Engineer: The target is a LuxR-type helix-turn-helix domain protein from Actinomycetota.

Its sequence: MSATQGEILRMIADGLSNAAIARERGVTLRAAEALIQRTFSALGVKGDPDLNSRVIAVRLWQQGKVVVR

The starting minibinder, 76 residues long: SPREIARVEGRAYLGYLQDRVSPEGARAIREYIRAARSASPEEVRRLFSRFLRDNASYFSPEQIAELRRIHSLGYN

The predicted pose of the binder on its target:
């Protein structure tokens, strides 16, 4: 996955909300949610930024099962 | 390690909750995350207990139960 997608995962792992991620990136909430959805899809997780997807994504990332290209 | 994974999962859940609670609840969550970032595991246990005691009214019983469960996996 991209460097941007890795940064998204780091922010989620740091406890940022979707709104906080939007502010950090200077984008709308809708745009941030789309970016998060693409990040989850790149990991093979359901692309919906619901609770289960966030938890699964950070688990995979923390376990070292994610490759940033 | 399973504990470190649970700690990250707990922060992710707290991030998720910030969009689902009142502005006051979201602020309390952010303050807890900030304080816990630089704290030892022993200090986090105290901070978490205080956080729930002082802020329980912002959360549903189901949210409280999930917070306790994840915290236990990471710190107990």
């Amino acid at each position: 996955m991209s460097a941007t997608q890795g940064e998204i995962l780091r922010m989620i792992a740091d406890g940022l909300s979707n709104a906080a991620i939007a502010r950090e990136r200077g984008v709308t909430l809708r745009a941030a949610e789309a970016l998060i959805q693409r990040t989850f899809s790149a990991l093979g997780v359901k692309g919906d930024p619901d609770l289960n997807s966030r938890v699964i994504a950070v688990r995979l990332w923390q376990q070292g099962k994610v490759v940033v290209r | 390690s399973p504990r470190e994974i649970a700690r990250v999962e707990g922060r992710a859940y707290l991030g998720y909750l910030q969009d689902r609670v009142s502005p006051e609840g979201a602020r309390a969550i952010r303050e807890y995350i900030r304080a816990a970032r630089s704290a030892s595991p022993e200090e986090v246990r105290r901070l978490f207990s205080r956080f729930l005691r002082d802020n329980a009214s912002y959360f549903s019983p189901e949210q409280i139960a999930e917070l306790r469960r994840i915290h236990s996996l990471g710190y107990n």

Where is the site?

Analyst: The binder's first helix lies against two target stretches, roughly Ala13 to Asn18 and Asp50 to Gln63. All structures and binding outcomes here are computed predictions, not measurements. Each round mutates the best design so far, the parent.

Engineer: Take isoleucine 5 to leucine with glutamate 9 to glutamine. Ile5 touches target Arg59, Gln62 and Gln63; Glu9 touches target Val55 and forms a salt bridge with Arg59. Is this variant a stronger binder?

Analyst: No, it's predicted to be weaker. Leu5 keeps only Arg59 and Gln9 only Val55. Lost packing, the lost charge pair or both could be responsible.

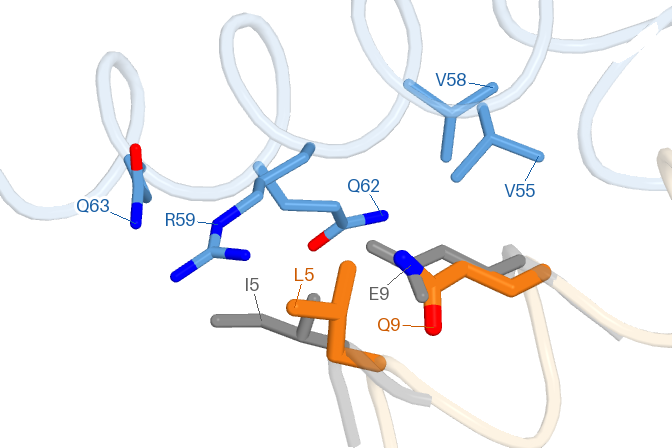
Isoleucine 5 to leucine and glutamate 9 to glutamine, with old side chains gray, new ones orange, and target residues, including Val55, Arg59 and Gln62, blue. Dashes in these pictures mark polar contacts in a single prediction; the discussion ignores those that don't recur across predictions.

Engineer: In the binder's second helix, Ile33 rests against target Gly15. Predict the consequence of isoleucine 33 to phenylalanine.

Analyst: Probably weaker engagement. The ring keeps that contact, while binder Ile5 loses target Arg59. The local contacts don't explain the drop.

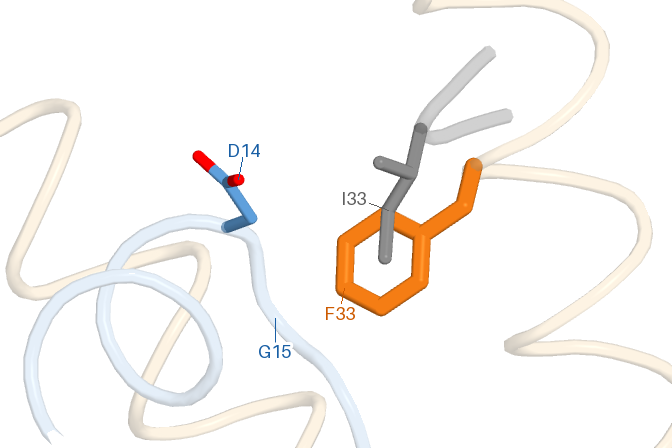
Isoleucine 33 to phenylalanine, beside target Asp14 and Gly15.

Engineer: Binder Val8 meets target Ala13, Val58 and Gln62, next to Glu9's salt bridge. Weaker or stronger with valine 8 to isoleucine and glutamate 9 to glutamine?

Analyst: Weaker, by prediction. Ile8 keeps the same partners, but neutral Gln9 touches target Val55 and Arg59 without the bridge, and binder Tyr13 and Tyr16 leave target Leu51. Those losses may outweigh binder Ala12's new contact with target Ile12.

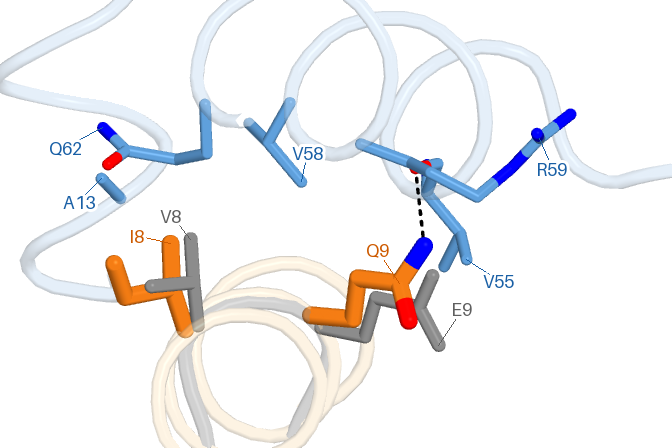
Valine 8 to isoleucine and glutamate 9 to glutamine, with target Ala13, Val58 and Arg59.

Engineer: Binder Ala12 touches target Val58, and Asp19 hydrogen-bonds to target Asn18's backbone. Does alanine 12 to histidine with aspartate 19 to glutamine raise, lower or preserve binding?

Analyst: It sharply lowers predicted binding, and the binder can't be placed reliably. Histidine may be too bulky, or glutamine too long for the backbone bond.

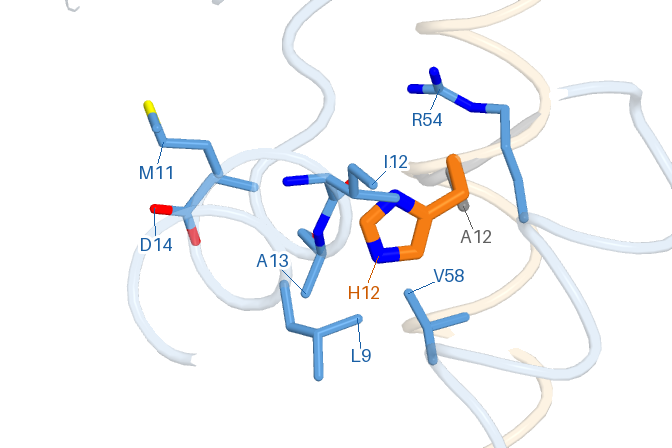
Alanine 12 to histidine, overlaid on the parent's pose near target Ile12, Arg54 and Val58.

Engineer: Is binding preserved, improved or reduced following glutamate 9 to arginine and glutamine 18 to phenylalanine? Glu9 pairs with target Arg59; Gln18 bonds to target Gly15's backbone and touches Ser17.

Analyst: Greatly reduced in the prediction, with no trustworthy arrangement. Arginine could repel Arg59, and phenylalanine's side chain cannot replace the hydrogen bond.

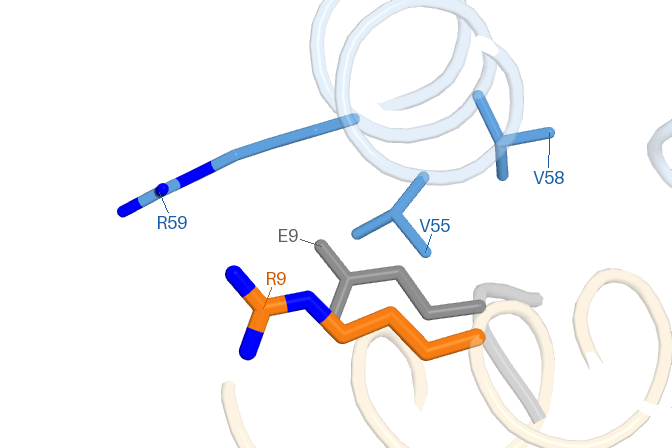
Glutamate 9 to arginine, with target Val55, Val58 and Arg59.

Engineer: Consider glutamate 9 to tyrosine, again at the salt bridge, with arginine 11 to tyrosine. Arg11 bonds to target Ala13's backbone and lies against Asp14. Is this a stronger binder?

Analyst: No, it's predicted to be far weaker, and its placement is uncertain. Two bulky rings replace charged side chains that probably suited their oppositely charged neighbours.

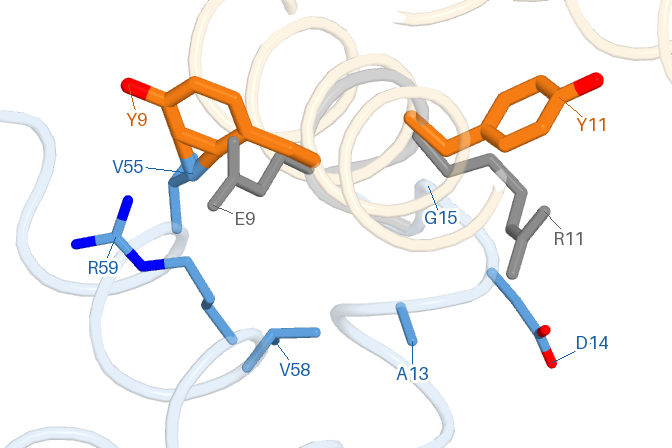
Glutamate 9 and arginine 11 to tyrosine, with target Ala13, Asp14 and Arg59.

Engineer: Predict the consequence of valine 8 to isoleucine with glutamate 66 to glutamine. Val8 meets target Ala13, Val58 and Gln62; Glu66, in the binder's fourth helix, has no regular partner.

Analyst: Probably stronger engagement, so this becomes the parent. Ile8 keeps those neighbours, Gln66 grazes target Leu51, and binder Ala12 gains target Ile12. Isoleucine may fill the space better, or removing a negative charge near target Asp50 may help; the effects aren't separated.

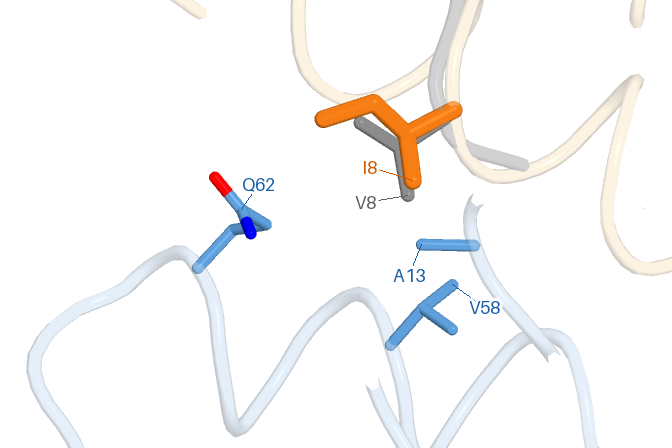
Valine 8 to isoleucine, among target Ala13, Val58 and Gln62.

Engineer: Binder Glu9 now touches target Val55, Val58 and Arg59 without a salt bridge, while Gly10 makes no lasting contact. Weaker or stronger with glutamate 9 to glutamine and glycine 10 to leucine?

Analyst: Stronger, as modelled, and both carry forward. Gln9 bonds to Val55's backbone, and binder Asp19, Arg37 and Gln66 gain bonds to the target backbone at Ala19, Asp14 and Asn52 respectively. Leu10 stays off the target but may steady the helix. Glutamine 9 also appears in two losing pairs, so perhaps it suits only a parent with no bridge to lose.

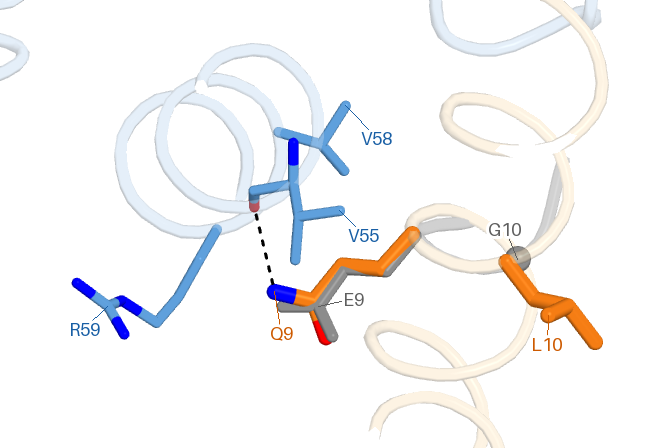
Glutamate 9 to glutamine and glycine 10 to leucine, with target Val55, Val58 and Arg59.

Engineer: Indicate what arginine 11 to lysine with tyrosine 16 to phenylalanine does to binding. Arg11 holds target Ala13 and Asp14; Tyr16 lies against target Asn52 and Arg54.

Analyst: It lowers predicted binding. Phe16 keeps its partners, but Lys11 only skims the surface, and the new bonds from binder Arg37 and Gln66 disappear. Lysine's shorter reach or the missing hydroxyl may loosen this polar network.

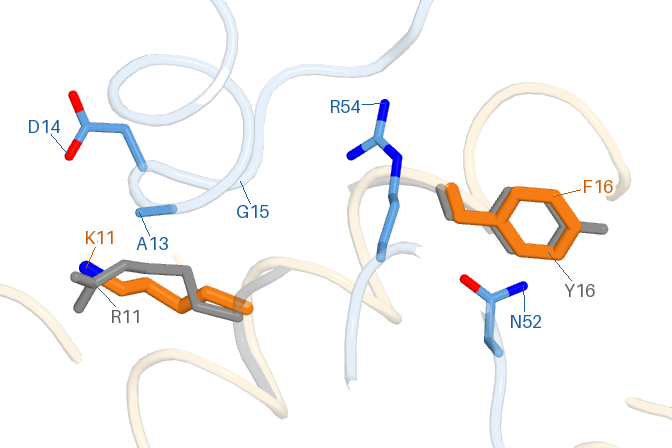
Arginine 11 to lysine and tyrosine 16 to phenylalanine, with target Ala13, Asp14, Asn52 and Arg54.

Engineer: Tyr58, in the binder's third helix, has no consistent target contact. Is binding preserved, improved or reduced following tyrosine 58 to lysine?

Analyst: Preserved, by prediction, and the parent stays. Lysine is also off the interface, which probably explains it.

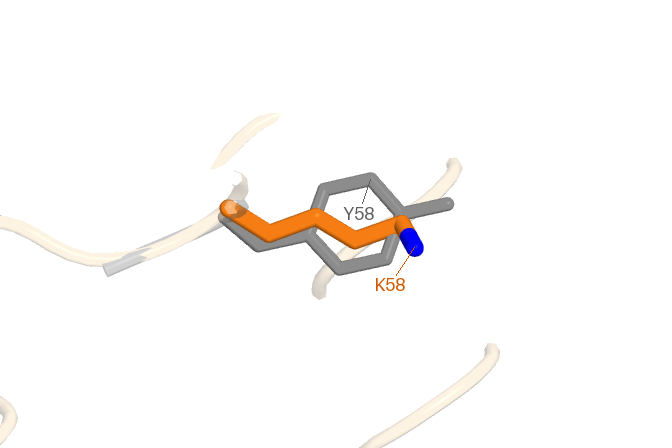
Tyrosine 58 to lysine, with no target residue close enough to draw.

Engineer: Binder Ala12 touches target Ile12, and its backbone bonds to target Arg54. Is the alanine 12 to valine variant a stronger binder?

Analyst: No, it's predicted to be far weaker. Valine touches more of the target, Ile12, Arg54, Val55 and Val58, yet binder Ile5 loses target Gln62, Ile8 loses Val58, and Gln9 loses its backbone bond. The branched side chain probably wedges the helix away from the surface.

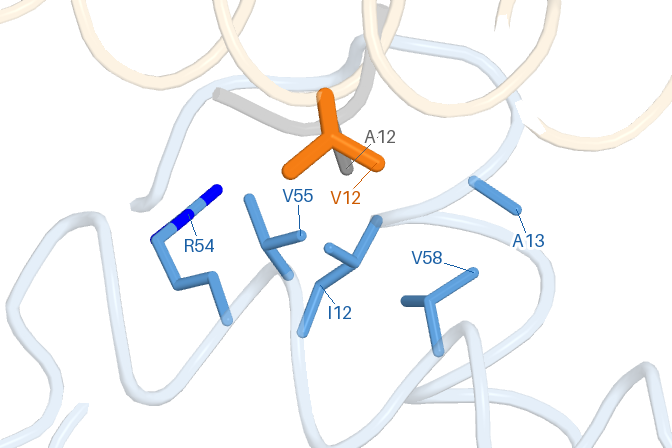
Alanine 12 to valine, among target Ile12, Arg54, Val55 and Val58.

Engineer: Predict the consequence of tyrosine 13 to valine with arginine 69 to methionine. Tyr13 covers target Asn52 and Val55; Arg69, in the fourth helix, bonds to target Asp50's backbone.

Analyst: Probably weaker engagement. Val13 touches target Leu51 instead, Met69 finds no stable partner, and binder Gln66 also loses a bond to Asp50. Both the ring's coverage and arginine's hydrogen bonding may matter.

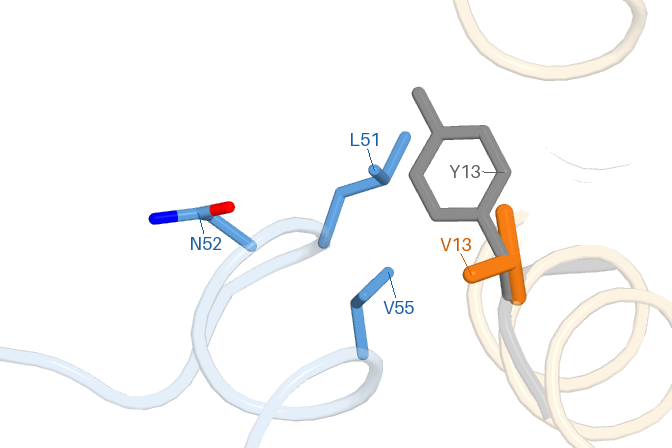
Tyrosine 13 to valine, with target Leu51, Asn52 and Val55.

Engineer: Weaker or stronger with glutamine 9 to proline and arginine 11 to leucine? The old side chains bond to the target backbone at Val55 and Ala13 respectively.

Analyst: Neither, as computed, so the parent stays. Both bonds go: Pro9 touches target Val58 and Leu11 makes only glancing contact. Binder Ile5 gains a backbone bond to target Gln62, and Ala12 settles against target Arg54 and Val58, which may compensate.

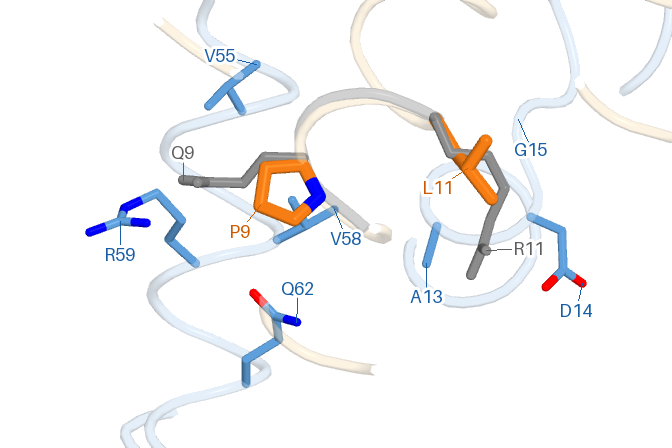
Glutamine 9 to proline and arginine 11 to leucine, with target Ala13, Asp14, Val55 and Val58.

Engineer: Binder Ile8 sits against target Ala13, Val58 and Gln62; Asp19 bonds to target Ser17 and the backbone of Asn18 and Ala19. Does isoleucine 8 to threonine with aspartate 19 to proline raise, lower or preserve binding?

Analyst: It greatly lowers predicted binding, leaving no dependable pose. Threonine offers less hydrophobic surface and proline can't make aspartate's bonds, so either could be the cause.

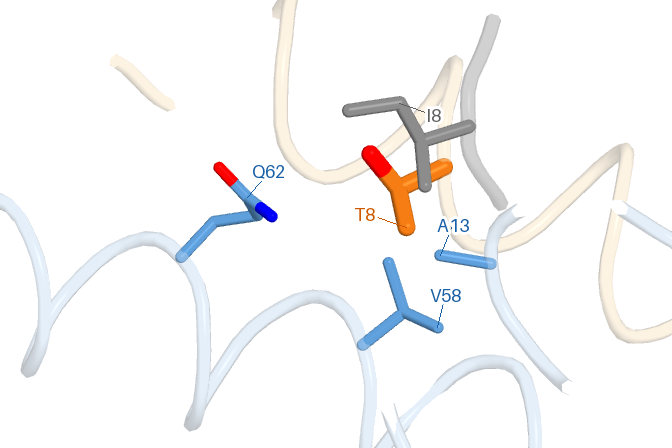
Isoleucine 8 to threonine, overlaid on the parent's pose beside target Ala13, Val58 and Gln62.

Engineer: Is binding preserved, improved or reduced following arginine 37 to threonine and glutamine 66 to lysine? Arg37 bonds to the target backbone at Asp14; Gln66 does so at Asp50 and Asn52, and touches Leu51.

Analyst: Much reduced, in the prediction. Thr37 loses contact, Lys66 keeps only Leu51, and binder Gln9 and Ala12 lose hydrogen bonds too. Threonine is probably too short, and lysine can't both donate and accept as an amide does.

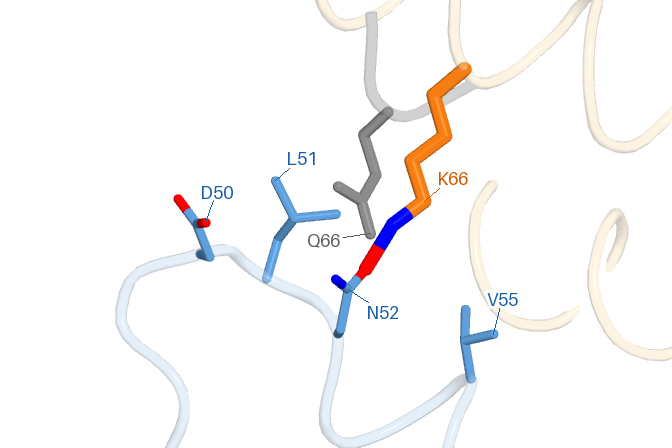
Glutamine 66 to lysine, with target Asp50, Leu51 and Asn52.

Engineer: The binder's own Gly15 brushes target Gly15, Leu16, Ser17 and Arg54, while its Arg69 bonds to target Asp50. Does glycine 15 to alanine with arginine 69 to alanine give a stronger binder?

Analyst: No, a far weaker one is predicted, with no reliable placement. Losing Arg69 costs less in the earlier methionine pair, which hints that a methyl group crowds binder position 15, though that mutation isn't isolated.

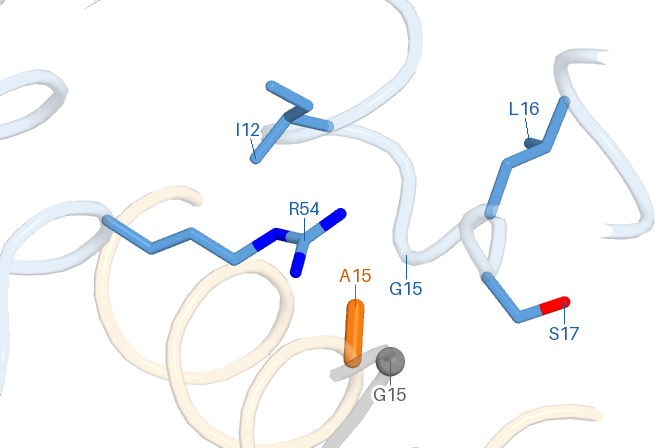
Glycine 15 to alanine, facing target Gly15, Leu16, Ser17 and Arg54.

Engineer: Phe59 lies in a binder loop without sustained target contact. Predict the consequence of phenylalanine 59 to leucine.

Analyst: Probably stronger engagement, and it becomes the parent. Leu59 also stays off the target. Binder Ala12 gains packing against target Arg54, and Ile33 against target Gly15, but other contacts vanish, so the interface offers no clear explanation. The binder's helices may settle together differently.

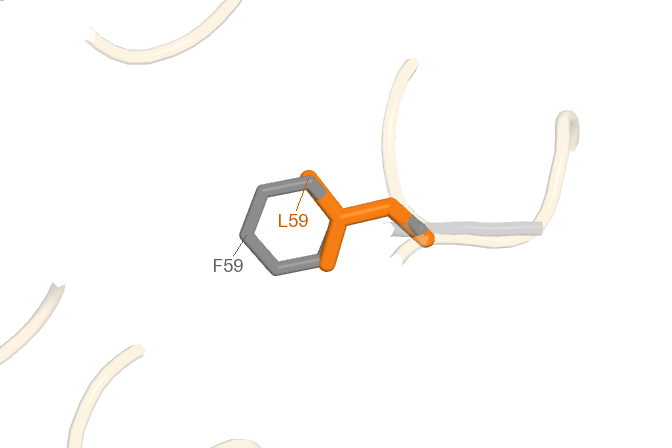
Phenylalanine 59 to leucine, with no target residue near enough to show.

Engineer: Binder Ala12 now nestles against target Ile12 and Arg54, its backbone bonded to the latter. Weaker or stronger with alanine 12 to glutamine?

Analyst: Far weaker, as modelled. Gln12 bonds to Ile12's backbone and to Arg54, but the binder shifts: its Ile5 loses target Gln62, Ile8 loses target Ala13, and Gln9 loses its bond to target Val55. As with valine, extra bulk seems to gain local contacts at the expense of the whole helix's fit.

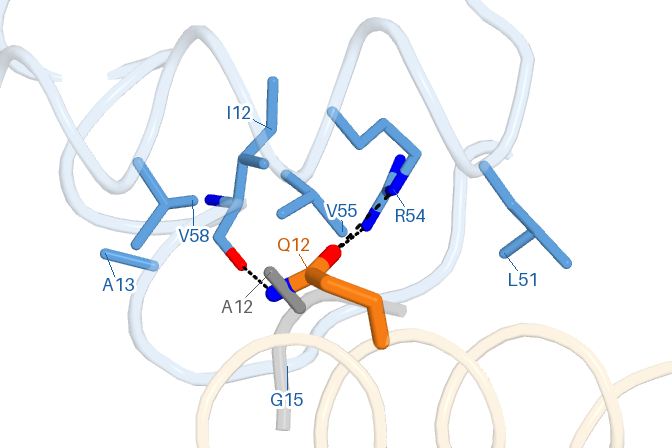
Alanine 12 to glutamine, among target Ile12, Arg54, Val55 and Val58.

Engineer: Which design comes out best?

Analyst: The one carrying valine 8 to isoleucine, glutamate 9 to glutamine, glycine 10 to leucine, phenylalanine 59 to leucine and glutamate 66 to glutamine. It is predicted to bind far better than the start, with a confidently modelled interface.

Its sequence: SPREIARIQLRAYLGYLQDRVSPEGARAIREYIRAARSASPEEVRRLFSRFLRDNASYLSPEQIAQLRRIHSLGYN

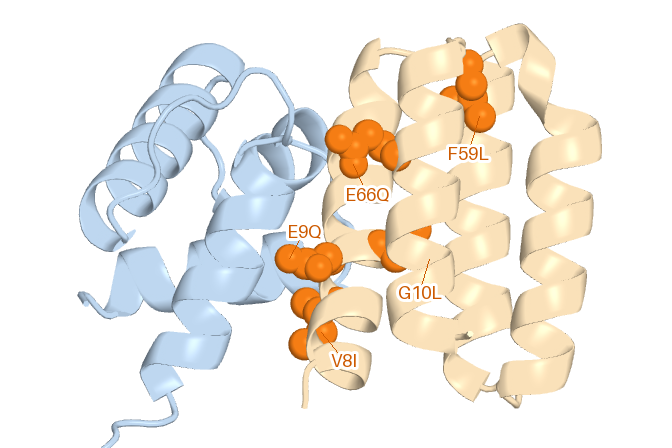
The whole final complex, with the target pale blue, the binder pale orange and side chains that differ from the start as orange spheres.

Engineer: What does this target want from a binder?

Analyst: The predictions favor a closely seated first helix. Hydrophobic Ile5 and Ile8 cover the target patch of Ala13, Val58, Arg59 and Gln62, while aromatic Tyr13 and Tyr16 cover target Asn52, Arg54 and Val55. Binder position 12 should stay as small as alanine, and 15 probably glycine.

They also favor polar side chains that reach the target's backbone: binder Gln9 to Val55, Arg11 to Ala13, Gln18 to Gly15, Asp19 to Asn18 and Gln66 to Asp50. The first two can be traded for other contacts without evident cost. Ile33 adds packing against target Gly15, and even away from the interface, leucine is preferred to phenylalanine at binder position 59.

The clearest things to avoid are bulk at binder position 12, even when it adds contacts, and phenylalanine at 33. Paired mutations argue, less certainly, against arginine or tyrosine at 9, threonine at 8, and stripping the hydrogen-bonding groups from 18, 19, 37, 66 or 69.